User: What is the target, and where does the binder sit on it?

Target sequence: MRSYHIYLIKDSISEHYFGKEEKLFRLFKDCRSAQDKHLKEVMYRQVCYISHHLDVRRFGMQLQTACSFMPEYTYEDPIHYLKSRRPYSEAVLELRDRELKMTAQGTSDMEVTFFEVLRKLDGHFLAIDFQRRQCAWLNPIKNADFLQSKVDLISRDSVH

Starting minibinder, 63 residues: MARRISREEARRLLEERYGPDSPLVEIFFDLADLADTEEAREEFREILAVDDLLYEIARRFFA

Predicted complex (target, then binder):
């Protein structure tokens, strides 16, 4: 099972950290793993400063509108599903106040479809895979090399 | 009036408290540099108010 935590990063922050995602990854990782409650709160406050609080209802309606044409899509508020049988691919996207949580199984087709929908809705989503210690911006950037790296992270199809 | 703190002094204090490799140290300066309006600086200070040292450093950094 694959797991992703997805944050909507403020414009100036995402522009500054483009190509420097490892710094943000370390903040999110250390915040998640912190044992000291005070330190964890300090890190969490920085996470809140760099990211947007999500209007789950409004964003959920936007996501539903974007996905409703697909036969693979179902919705049970606040959870969005993409599921196919041949090949087996499943992605489950839960909307929360500050993050989107996605879990996936089978082939990557359904999670990649969610990533494509998300990048079209807003340019500054950062997706984090804590298990594989990877993160990437979902939206393509003017820098062609960075766009290729983003595709490589999501698809895992290319090795430079 | 509070004495303005230099970037070098601020870094020393932050590294002493959080360690030289903590993301809090580098991200503090990145975020402080991006806070280029008084409204942004106030929001940045308020987010840090849960830690007296971070709040005081931010307040003096913008002084």
């Amino acid at each position: 099972m694959r797991s992703y935590h997805i944050y909507l990063i403020k414009d100036s922050i995402s522009e500054h950290y483009f190509g420097k995602e490892e710094k943000l990854f370390r903040l999110f990782k250390d915040c998640r793993s912190a044992q000291d409650k005070h330190l964890k709160e300090v890190m969490y406050r920085q996470v809140c400063y760099i990211s947007h609080h999500l209007d789950v209802r409004r964003f959920g309606m936007q996501l539903q509108t974007a996905c409703s044409f697909m036969p693979e899509y179902t919705y049970e508020d606040p959870i969005h599903y993409l599921k196919s049988r041949r090949p087996y691919s499943e992605a489950v996207l839960e909307l929360r106040d500050r993050e989107l949580k996605m879990t996936a199984q089978g082939t990557s087709d359904m999670e990649v479809t969610f990533f494509e929908v998300l990048r079209k809705l807003d340019g500054h989503f950062l997706a984090i895979d804590f298990q594989r210690r990877q993160c990437a911006w979902l939206n393509p950037i003017k820098n062609a090399d960075f766009l290729q790296s983003k595709v490589d992270l999501i698809s895992r199809d290319s090795v430079h | 009036m509070a004495r303005r703190i230099s970037r070098e002094e601020a870094r020393r204090l932050l590294e002493e408290r959080y360690g030289p490799d903590s993301p809090l140290v580098e991200i503090f300066f990145d975020l402080a540099d991006l806070a280029d309006t008084e409204e942004a600086r106030e929001e940045f200070r308020e987010i840090l108010a849960v830690d007296d040292l971070l709040y005081e450093i931010a307040r003096r950094f913008f002084a």

Model: The target is SirA, the sporulation inhibitor of replication protein from Sporolactobacillus. Its site is mostly helical, with nonpolar side chains such as L27, V42, M43 and I50 alongside Y17, Y49 and the polar K23, R26, H38, R45 and Q46. The binder meets it mainly through its second and third helices and nearby loops. All structures and binding outcomes here are computed, not measured.

User: What does F28->Y/V50->N do to the starting binder?

Model: Binder F28, in helix 2, grazes target Q46, while loop residue V50 rests against target E41, V42 and R45. The candidate comes out ahead in the prediction and becomes the incumbent, carrying both mutations forward. Y28 still only grazes Q46, and N50 keeps just R45. Binder L24 gains a backbone hydrogen bond to Q46 in place of packing, and binder I27 and L48 pick up Q46 and R45, respectively. Asparagine may suit the charged surroundings, but neither mutation can be credited alone.

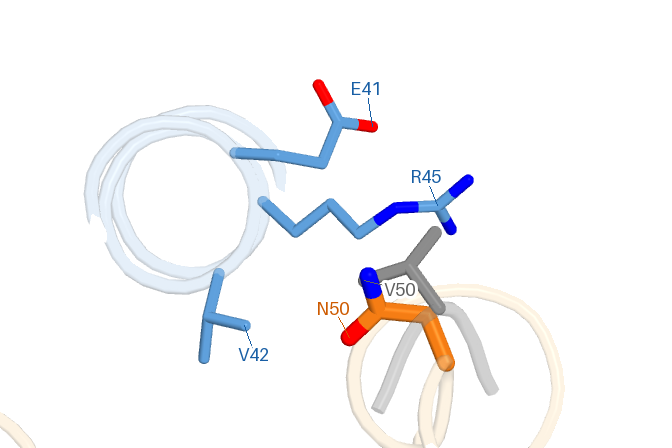
Binder V50->N, with the old side chain gray, the new one orange and target E41, V42 and R45 blue. Only one of the repeated predictions is pictured each time, with dashes for its possible hydrogen bonds; some don't hold up in repeat predictions, and the text doesn't count them.

User: How about L31->I/A40->V?

Model: Binder L31, in helix 2, lies against target Y49 and I50; A40, in helix 3, brushes Y49. This pair ranks lower than the incumbent. Both positions keep their contacts, but binder L48 loses target R45, Q46 and Y49. Two side chains branched near the backbone may shift how the helices sit.

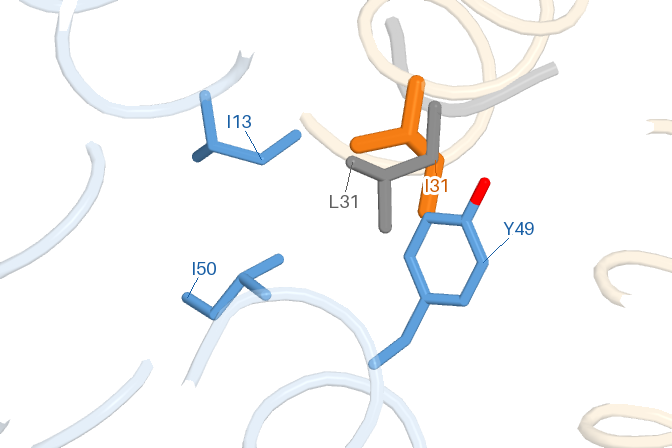
Binder L31->I beside target I13, Y49 and I50.

User: And E26->D?

Model: Binder E26 leans on target K23 from helix 2. The mutation is predicted to be harmless, with no clear gain, so the incumbent stays. Aspartate still reaches K23, suggesting that either acid serves beside this lysine.

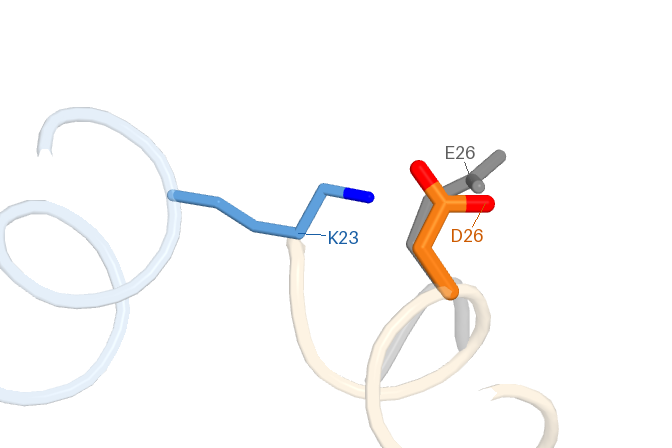
Binder E26->D next to target K23.

User: What happens with A35->L?

Model: Binder A35 sits in the loop after helix 2, in faint contact with target Y49. The candidate is predicted to bind far worse. Leucine touches Y49 just as faintly, so the contacts don't explain the drop; the loop may accommodate a large nonpolar group poorly.

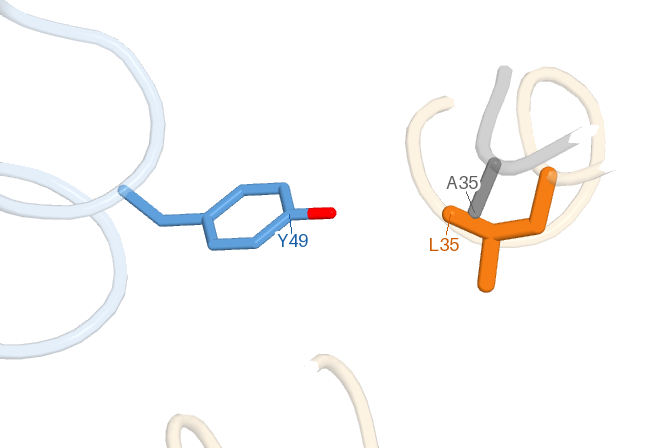
Binder A35->L near target Y49.

User: What about D51->E?

Model: Binder D51, in the loop after helix 3, sits against target H38 and hydrogen-bonds to it. Glutamate falls far behind in the prediction. The binder can no longer be placed reliably, so its new contacts are unknown. With charge unchanged, side-chain length probably matters here.

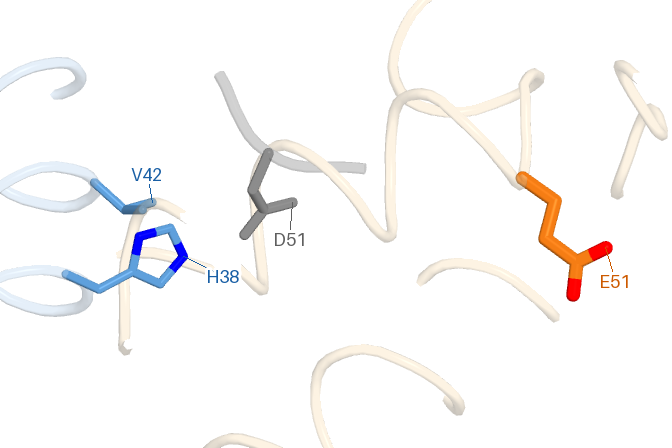
Binder D51->E laid onto the incumbent's pose, with target H38 and V42.

User: How does A35->N/F44->L fare?

Model: Binder A35 skims target Y49, and F44, in helix 3, presses against the same ring. The candidate ranks about level and is not adopted. N35 has no lasting target contact, while L44 keeps Y49. A salt bridge forms between binder E26 and target R26 as the one between binder E43 and target K10 disappears. Gains and losses may cancel, though the separate effects of the mutations are unknown.

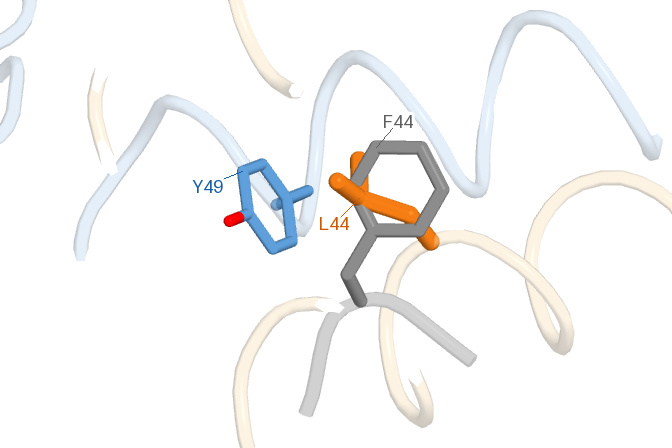
Binder F44->L with target Y49.

User: What comes of I27->H/Y28->S?

Model: In helix 2, binder I27 contacts target L27 and Q46, and Y28 just reaches Q46. Together the mutations are predicted to diminish binding sharply. H27 keeps only L27, and S28 hydrogen-bonds to Q46. Binder D21 and L24 lose their backbone hydrogen bonds to target R26 and Q46, and L24 also leaves target M43. The more polar pair may unseat this end of the helix, with either mutation responsible.

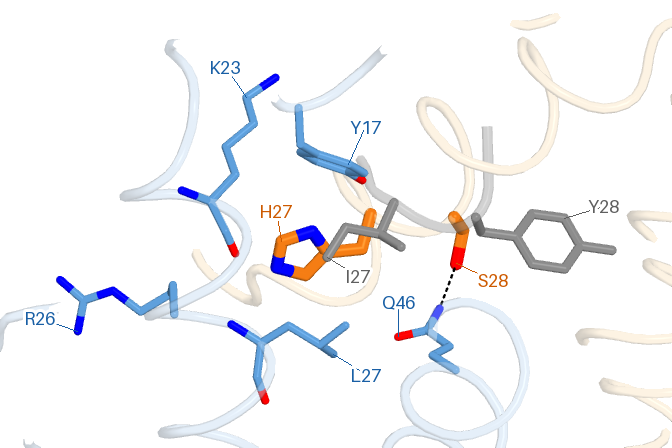
Binder I27->H/Y28->S among target Y17, K23, R26, L27 and Q46.

User: And Y28->R?

Model: Binder Y28 has only its light contact with target Q46. Arginine ranks far lower. It does hydrogen-bond to Q46, and binder I27 gains target Y17, so added contacts need not mean a better prediction. The ring may support the binder's own packing, or a positive charge may be unwelcome near this site's basic residues.

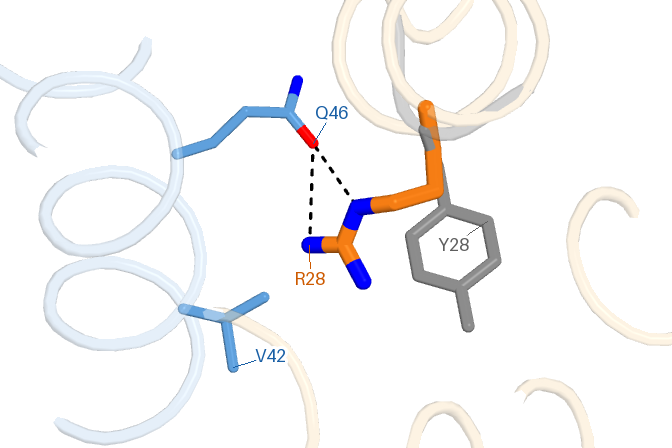
Binder Y28->R beside target V42 and Q46.

User: What does I27->Y do?

Model: Binder I27 nestles against target L27 and Q46. The mutation is predicted to be very harmful. Tyrosine touches L27 and hydrogen-bonds to its backbone but gives up Q46. Binder D21 loses its backbone bond to target R26, and binder P23 leaves target D30. The bulky ring probably displaces the start of helix 2.

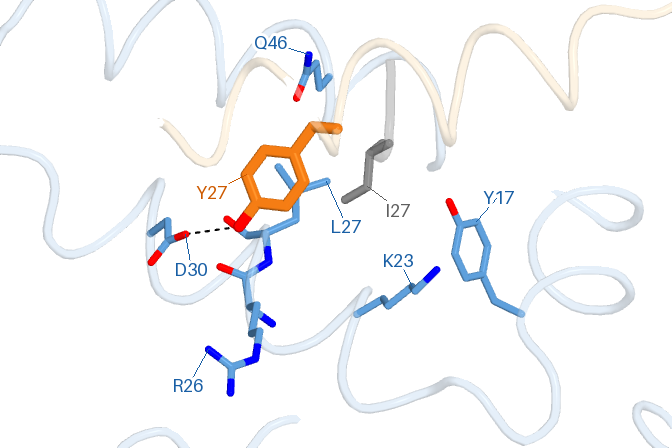
Binder I27->Y amid target Y17, K23, R26, L27, D30 and Q46.

User: How about E43->P?

Model: Binder E43, in helix 3, forms a salt bridge with target K10 and lies along target Y49. This candidate comes out far behind in the prediction. Proline loses the bridge and scarcely reaches Y49. Lacking a backbone amide hydrogen, it may also distort the helix.

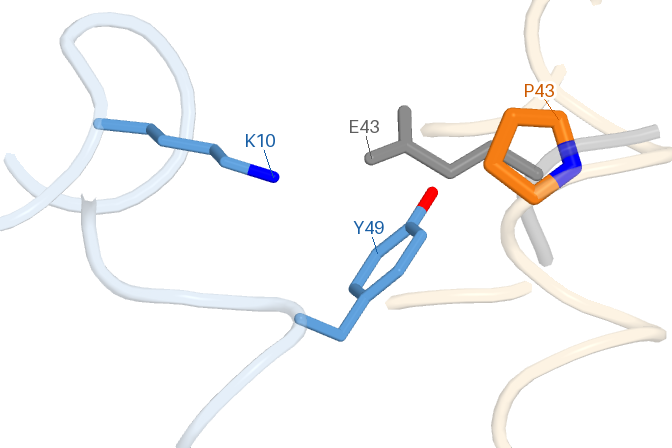
Binder E43->P with target K10 and Y49.

User: What is the effect of Y28->K?

Model: Binder Y28 lies at the fringe of target Q46. With lysine, the design is predicted to bind much worse. The faint Q46 contact persists, but binder L48 loses target R45 and Y49, and binder P23 loses target D30. As with arginine, a flexible cation seems a poor substitute for the ring.

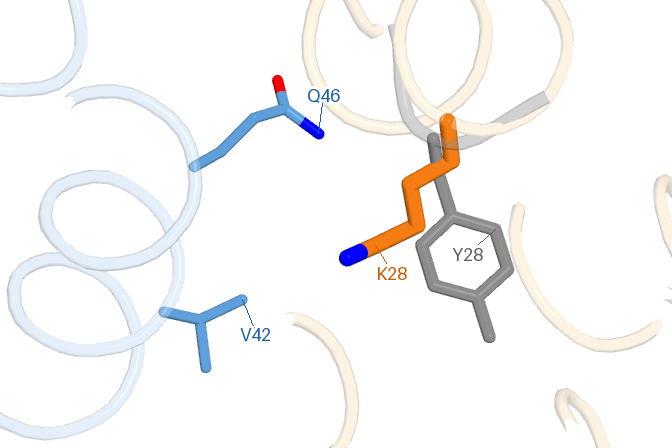
Binder Y28->K near target V42 and Q46.

User: And Y28->G?

Model: This removes the binder side chain that brushes target Q46. It ranks far below the incumbent. Glycine remains marginally in touch with Q46, while binder L48 loses target R45 and Q46 and binder E43 loses its salt bridge. Glycine adds no charge, so the missing ring is the simplest shared explanation at this position, perhaps compounded here by a floppier helix.

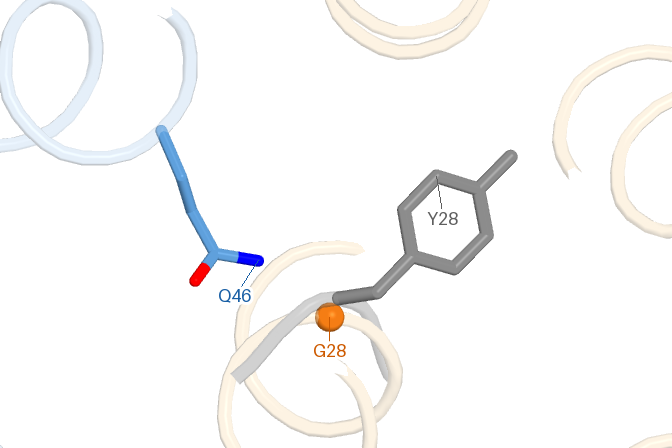
Binder Y28->G next to target Q46.

User: What happens with L24->M?

Model: Binder L24, early in helix 2, rests on target V42 and M43 and makes a backbone hydrogen bond to target Q46. Methionine is predicted to boost binding and joins the incumbent. It keeps those contacts, while binder Y18, in helix 1, now touches and hydrogen-bonds to target H38. An unbranched, flexible side chain may fit this nonpolar patch in a way that lets helix 1 settle closer.

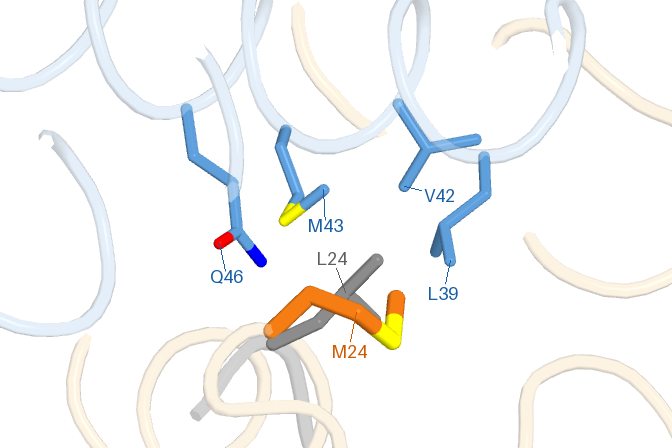
Binder L24->M among target L39, V42, M43 and Q46.

User: How does E43->D/I47->M compare?

Model: Binder E43 pairs with target K10 and touches target Y49. I47, also in helix 3, contacts target R45 and Y49, with a backbone hydrogen bond to R45. The candidate is predicted to bind worse. D43 loses the salt bridge and most of its Y49 contact, M47 keeps isoleucine's partners and adds target Q46, and binder Y18 leaves target H38 and V42. Aspartate may be too short, but methionine could share the blame.

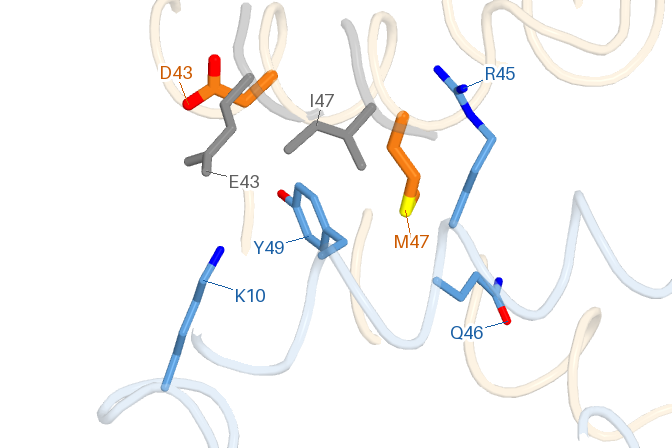
Binder E43->D/I47->M with target K10, R45, Q46 and Y49.

User: What about F29->L?

Model: Binder F29, in helix 2, makes no consistent contact with the target. The candidate ranks higher and becomes the incumbent. Leucine has no consistent contact either, and binder Y18 loses target V42, so the contacts don't account for the gain. A change in the binder's internal packing is one possibility.

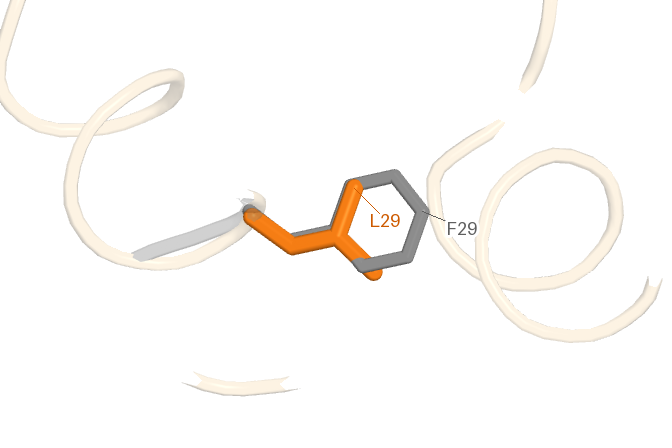
Binder F29->L, with no target residue close enough to draw.

User: What does F44->L do on its own?

Model: Binder F44 lies against target Y49. The mutation is predicted to be strongly harmful. Leucine keeps Y49, but binder L48 loses target R45 and Q46, and the backbone hydrogen bond to R45 passes from binder I47 to E46, suggesting that helix 3 shifts. The earlier level result included A35->N and lacked M24 and L29, so tolerance for leucine appears to depend on the rest of the binder.

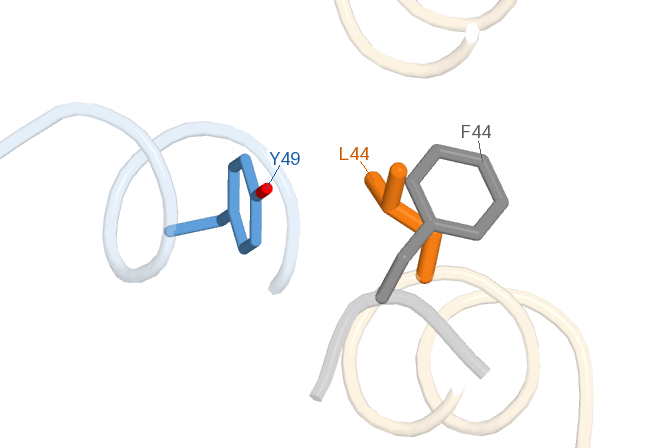
Binder F44->L beside target Y49.

User: And I27->E?

Model: In this incumbent, binder I27 touches target Y17, K23 and Q46. Glutamate ranks far lower, and the prediction gives no dependable arrangement of the complex. Burying a charge is probably costly, even near a lysine. Together with histidine and tyrosine, it points to a preference for a compact nonpolar side chain.

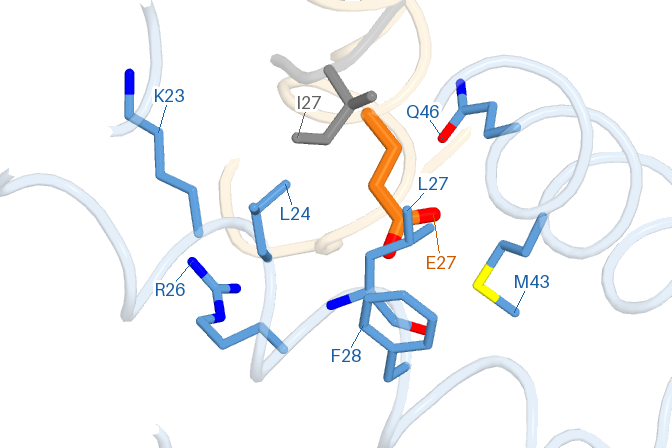
Binder I27->E laid onto the incumbent's pose, with target K23, L24, R26, L27, F28, M43 and Q46.

User: How does I47->V fare?

Model: Binder I47 contacts target Y49 and makes a backbone hydrogen bond to target R45. Predicted binding is essentially unchanged, and the incumbent keeps isoleucine. Valine preserves both interactions, so the extra carbon seems dispensable.

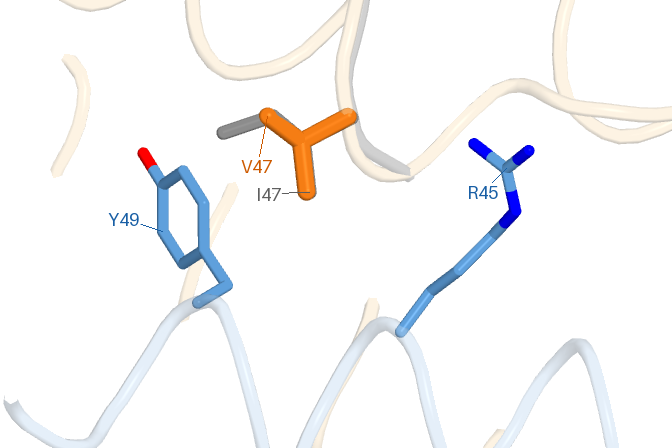
Binder I47->V near target R45 and Y49.

User: Which design is best overall?

Model: The one carrying L24->M/F28->Y/F29->L/V50->N. It is predicted to bind far better than the starting design, and its interface is modelled with confidence.

Final sequence: MARRISREEARRLLEERYGPDSPMVEIYLDLADLADTEEAREEFREILANDDLLYEIARRFFA

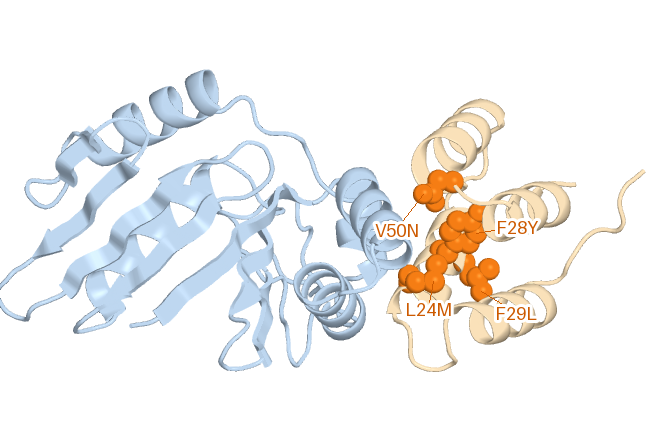
The whole final complex, with the target pale blue, the binder pale orange and side chains that differ from the start as orange spheres.

User: What does this target want from a binder?

Model: The predictions favor nonpolar side chains along helix 2: methionine at binder position 24 against target V42 and M43, isoleucine at 27, and L31 against target Y49 and I50. From helix 3, binder E43, F44, I47 and L48 gather around Y49. Valine also serves at 47, while phenylalanine is the safer choice at 44.

Acidic residues flank this core. Binder D21 pairs with target R26, binder E26 and D30 with target K23, and binder D51 hydrogen-bonds to target H38. Either acid is tolerated at 26, but 51 favors the shorter one, with asparagine beside it in the best design. Positions with little target contact matter too: the predictions favor an aromatic ring at binder position 28 and leucine over phenylalanine at 29.

They disfavor a bulky ring or negative charge at binder position 27, cations or glycine at 28, leucine at 35 and proline at 43. A new hydrogen bond at 27 or 28 is not predicted to make up for losing the side chain that suits the position.